Editing a minibinder against single-stranded DNA-binding protein

The target was single-stranded DNA-binding protein: MNKIILAGRLVKEPELKFLDGSGKAVARFTVAVNRKTKGKDGKRETDFFNCVIFGKLAEGITKYANKGQEIVLTGEVRNRSYEDNDNIKRYITEVYVSEFDLFGNYKKEENNNIDYPEELDGDPLF

The starting minibinder was: SRARIAREAKRVMLELAQRLPPPASVAFEAAALILEHEPELAQRIVEHVVRRELRRERDPEIRRLLREARRLVREYVAQ

All structures and binding outcomes here were computed predictions, not measurements.

1. With Leu41→Met in place, predicted binding rose. In the binder's third helix, leucine had rested against target Phe103. Methionine kept that contact and also reached target Ala7, while the pose shifted and binder Val26 left target Glu99. The longer, flexible side chain plausibly fitted this nonpolar patch better. This variant became the parent, the design on which further edits were made.

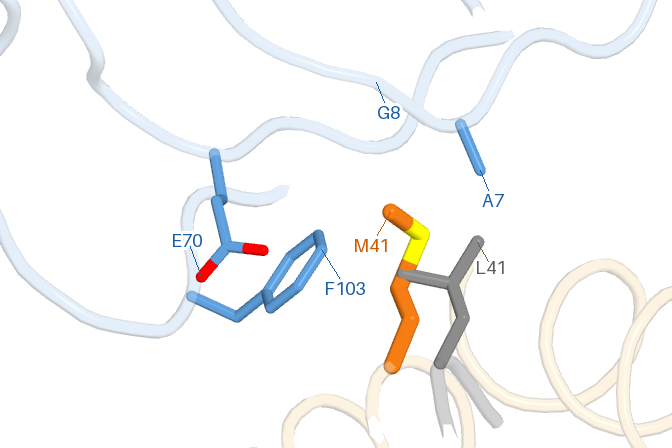
Leu41→Met, with the old side chain gray, the new one orange, and target Ala7, Gly8, Glu70 and Phe103 blue. Throughout, dashed lines are the polar contacts of just the one model drawn; some don't hold up in repeat predictions, and the text doesn't count them.

2. Once the binder acquired Arg51→Phe, the modelled complex was about as stable as before. Neither side chain at this third-helix position made lasting contact with the target, which may be why trading a charge for an aromatic ring mattered so little. The parent was kept.

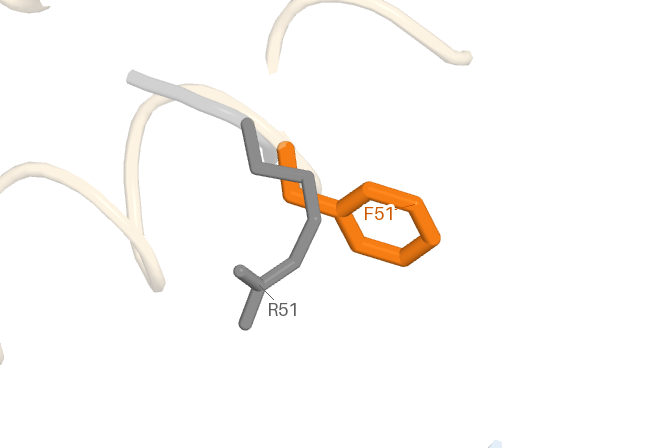
Arg51→Phe, with no target residue near enough to be drawn.

3. Edited by His37→Tyr + Met41→Leu, the binder was predicted to bind less strongly. In the second helix, histidine had touched target Lys36, and the larger tyrosine extended to target Arg35 and Arg44 as well. But Leu41 exchanged target Ala7 and Phe103 for Glu70, and binder Val26 lost target Val72 and Leu73. Those nonpolar losses may have outweighed the gains, and neither edit was retained.

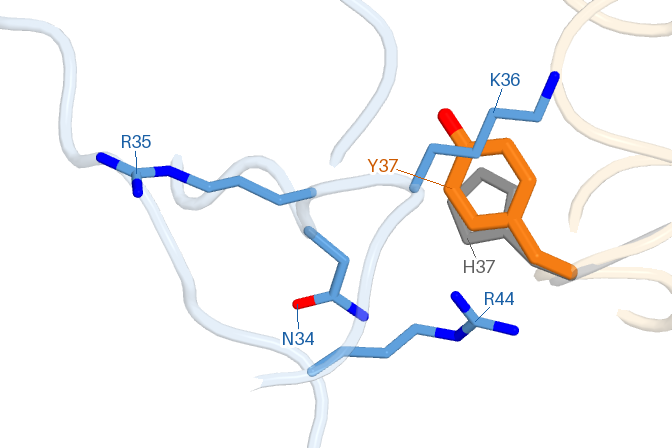
His37→Tyr near target Asn34, Arg35, Lys36 and Arg44, with the old binder laid onto the new pose.

4. Val26→Ile + Met41→Leu probably left the binder holding on far less tightly, by the prediction. In the second helix, isoleucine kept valine's contacts with target Leu73 and Thr74, gained Glu99 and Phe100, and lost Val72. Binder Ile45 also lost Val72, and Leu41 no longer reached target Ala7. Because a helpful edit was undone at the same time, isoleucine could not be blamed alone. The parent stood.

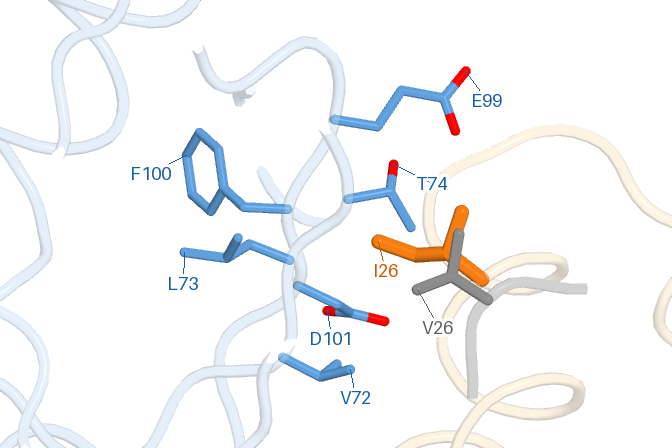
Val26→Ile among target Val72, Leu73, Thr74, Glu99, Phe100 and Asp101.

5. Per the model, Val26→Leu + Arg51→Phe probably boosted affinity. Leucine reached target Glu99 and Phe100 while keeping Val72, Leu73 and Thr74, so it spanned neighbouring strands. Binder Phe51 still had no steady partner and had been neutral alone, which pointed to leucine as the source of the gain. Branching farther from the backbone than valine or isoleucine may have suited this surface. Both edits entered the parent.

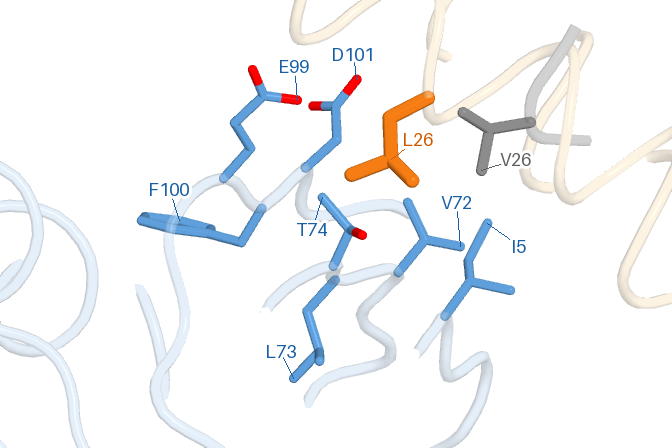
Val26→Leu with target Ile5, Val72 to Thr74, and Glu99 to Asp101.

6. With Arg44→Met + Arg67→Asp in place, predicted binding fell sharply. Binder Arg44, in the third helix, had lain against target Glu70 and Phe103 and formed a salt bridge with the glutamate. Methionine touched both but could not pair with the charge, and the pose moved. Position 67, in the fourth helix, had no steady target contact either way. The lost bridge was a plausible cause, though not an isolated one, and both edits were dropped.

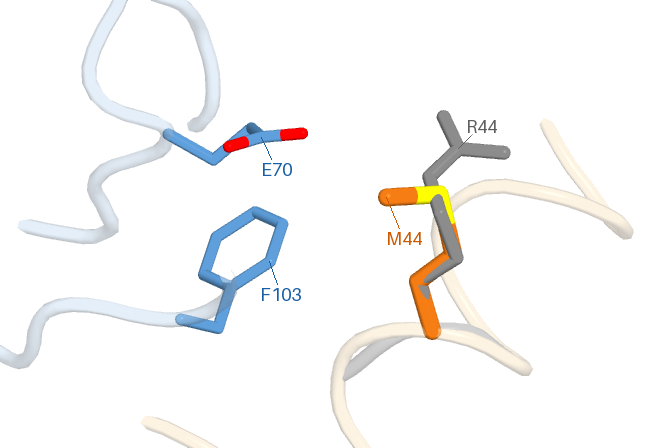
Arg44→Met beside target Glu70 and Phe103, with the old binder laid onto the new pose.

7. When the binder acquired Glu38→Tyr + Phe51→Val, the computed complex became much less stable. Glu38, in a binder loop, had formed a salt bridge with target Arg44, whereas tyrosine leaned on target Lys36. The binder shifted, and its second helix lost some contacts, including that of Ala30 with target Val72. Position 51 remained unengaged, so the missing charge pair seemed the likelier explanation. The parent was unchanged.

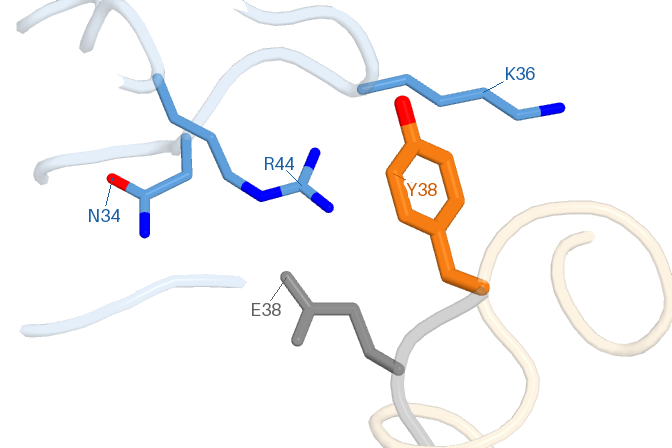
Glu38→Tyr near target Asn34, Lys36 and Arg44.

8. Pro22→Ser + Leu26→Val was expected to leave the binder far more loosely bound. In the loop before the second helix, serine replaced proline's packing against target Glu99 with a hydrogen bond. Valine reached only target Ile5 and Thr74, giving up most of leucine's footprint, and in the altered pose binder Met41 and Arg44 both left target Phe103. A hydrogen bond apparently could not repay so much lost packing. Neither edit was kept.

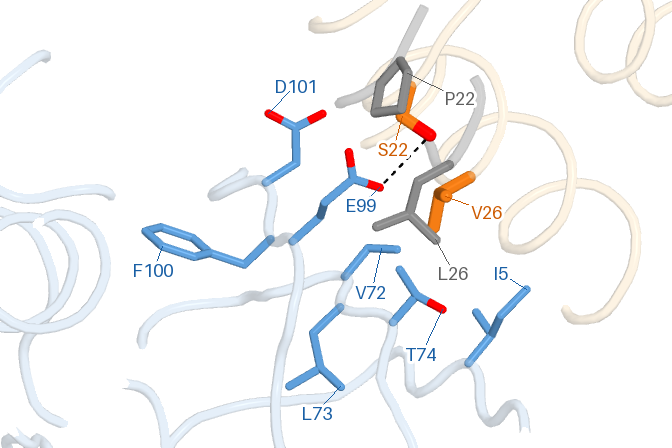
Pro22→Ser + Leu26→Val with target Ile5, Val72 to Thr74, and Glu99 to Asp101.

9. According to the model, Leu66→Arg lowered affinity greatly. This fourth-helix leucine had made no steady target contact. Arginine engaged the target's tail, hydrogen bonding to the backbone of Leu120 and pairing with Asp123, while the pose changed and binder Arg44 lost its packing against target Glu70. The new contacts did not explain the decline; perhaps leucine had supported the binder's own fold. The variant was discarded.

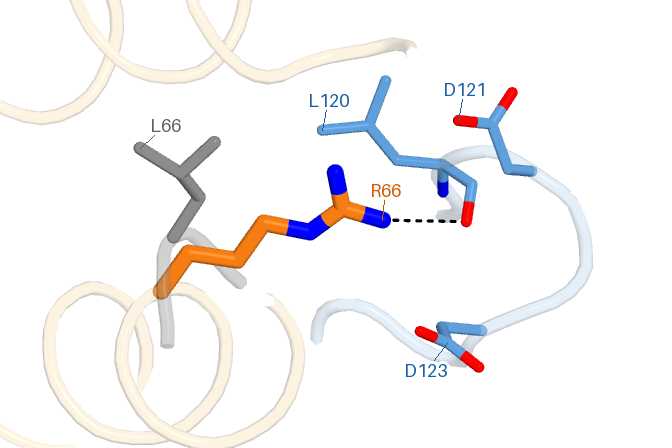
Leu66→Arg near target Leu120, Asp121 and Asp123.

10. With Arg70→Lys + Arg71→Trp in place, predicted binding stayed about level. Both positions lay in the binder's fourth helix, and neither held the target consistently before or after. That probably explained why even a bulky tryptophan was tolerated. The parent stayed as it was.

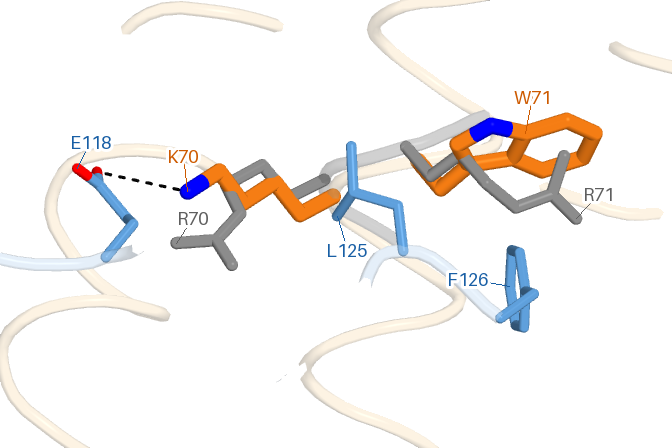
Arg70→Lys + Arg71→Trp with target Glu118, Leu125 and Phe126.

11. After the binder took on Arg44→Ala + Ile45→Ser, the modelled complex was far less stable. Both smaller third-helix residues still touched target Phe103, but alanine lost the salt bridge to target Glu70 and serine lost isoleucine's contact with target Val72. New contacts elsewhere, with target Ala7 and Gly8, evidently did not compensate. Either loss could have mattered, and the edits were set aside.

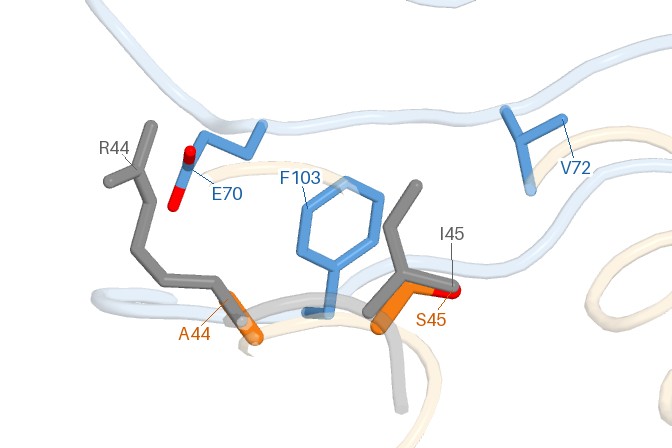
Arg44→Ala + Ile45→Ser beside target Glu70, Val72 and Phe103.

12. Edited by Ala27→Ser + Ala32→Ser, the binder was predicted to bind more strongly. In the second helix, Ala27 had only grazed target Val72 and Asp101, whereas serine hydrogen bonded to Asp101 as the pose adjusted. Position 32, in the same helix, made no lasting contact in either form. A small hydroxyl meeting a carboxylate offered a reasonable explanation, although the edits were not tested apart. This variant became the parent.

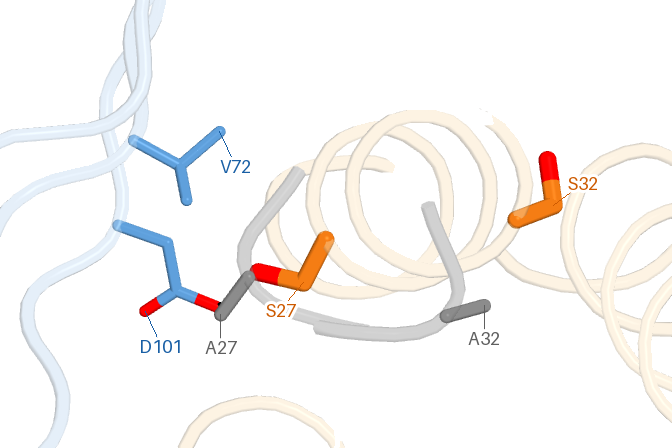
Ala27→Ser + Ala32→Ser with target Val72 and Asp101.

13. Phe51→Arg probably left the binder about as tightly bound, by the calculation. The pose shifted, but the restored arginine merely brushed target Asp121, and phenylalanine had had no regular partner. As in variant 2, the position seemed to contribute little. The parent kept Phe51.

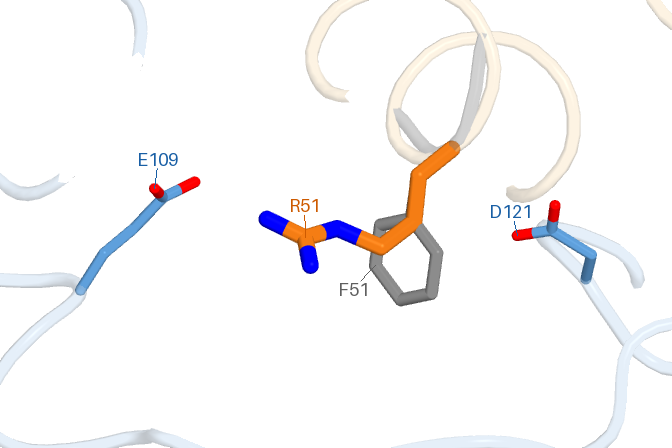
Phe51→Arg near target Glu109 and Asp121, with the old binder laid onto the new pose.

14. Per the model, Ser27→Thr + Arg52→Leu cut affinity severely. Threonine preserved the hydrogen bond to target Asp101 and added contact with Phe103. In the third helix, however, leucine gave up arginine's salt bridge to that same aspartate and found no replacement. The pose moved, and binder Arg44 left Phe103. The lost bridge was a likely cause, though threonine's extra methyl group could have contributed. Neither edit was carried forward.

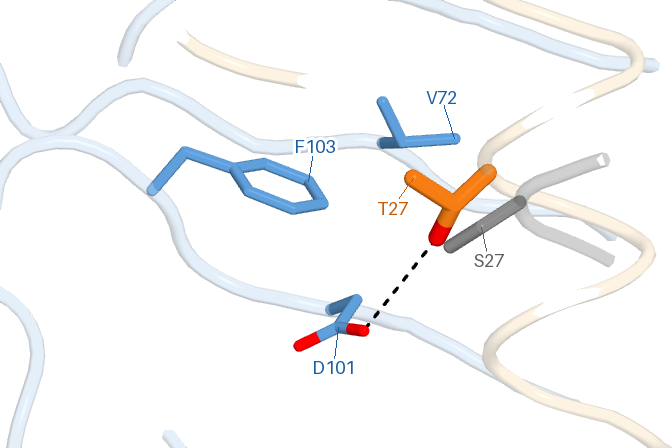
Ser27→Thr beside target Val72, Asp101 and Phe103.

15. With His48→Phe + Phe51→Leu in place, computed binding fell. Histidine, in the third helix, had touched target Phe103 and hydrogen bonded to the backbone of Leu102. Phenylalanine lay against target Phe103, Gly104 and Tyr106 but could not make that bond. In the shifted pose, Leu51 reached target Leu120, and binder Arg44 lost packing against target Glu70. Extra nonpolar contact seemed a poor trade for a well-placed polar one, and the parent was retained.

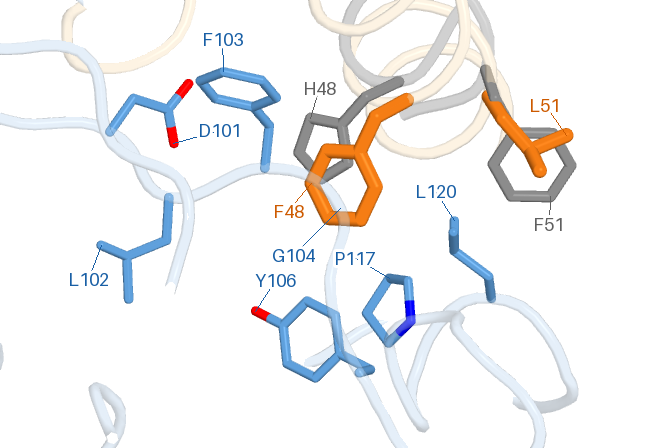
His48→Phe + Phe51→Leu with target Asp101 to Gly104, Tyr106, Pro117 and Leu120.

16. Given Ser27→Arg + Met41→Phe, the predicted complex was about as stable as the parent's. Arginine replaced serine's hydrogen bond with salt bridges to target Glu99 and Asp101. Phenylalanine kept target Ala7 and Phe103 and added Gly8, Glu70 and Val72. Yet the pose shifted, and binder Pro22, Pro23 and Leu26 lost target Glu99, Asp101 and Val72, respectively. Gains and losses may have cancelled, and the edits were not adopted.

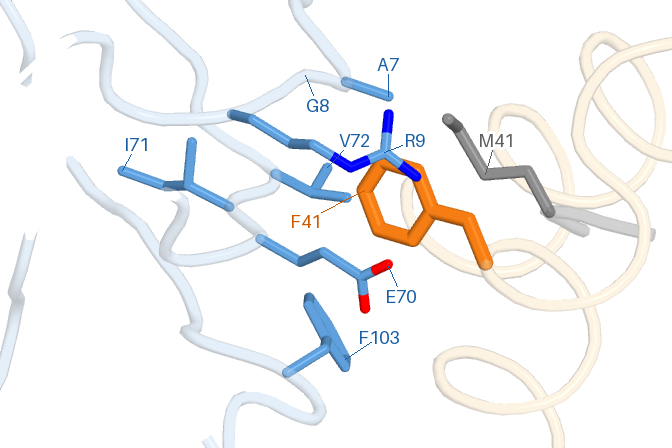
Met41→Phe among target Ala7 to Arg9, Glu70 to Val72, and Phe103.

The best design was variant 12, which carried Val26→Leu + Ala27→Ser + Ala32→Ser + Leu41→Met + Arg51→Phe. It was predicted to bind far better than the starting design, with a confidently modelled interface.

Its sequence was: SRARIAREAKRVMLELAQRLPPPASLSFEAASLILEHEPEMAQRIVEHVVFRELRRERDPEIRRLLREARRLVREYVAQ

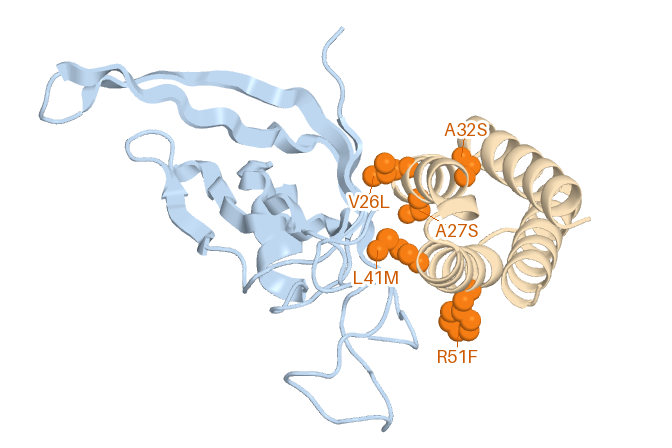
The final complex, with the target pale blue, the binder pale orange, and side chains that differ from the start as orange spheres.

So what did this target want? The predictions favored nonpolar side chains from the binder's second and third helices covering its strands and nearby Phe103. Leucine at 26 spanned target Val72 to Thr74, Glu99 and Phe100. Methionine at 41 linked target Ala7 and Phe103, with phenylalanine tolerated there alongside Arg27, and isoleucine at 45 covered target Val72 and Phe103.

Around that core, they favored matched polar partners: binder Glu38 for target Arg44, binder Arg44 for target Glu70, binder His48 for the backbone of target Leu102, and binder Ser27 and Arg52 for target Asp101. Each of these preferences was inferred from paired edits.

The predictions argued against removing those salt bridges or the backbone hydrogen bond, against valine or possibly isoleucine at binder position 26, and against leucine at 41 or arginine at 66. Positions 51, 70 and 71 seemed to matter little. Above all, they favored adding contacts while keeping the central packing and its surrounding charge pairs intact.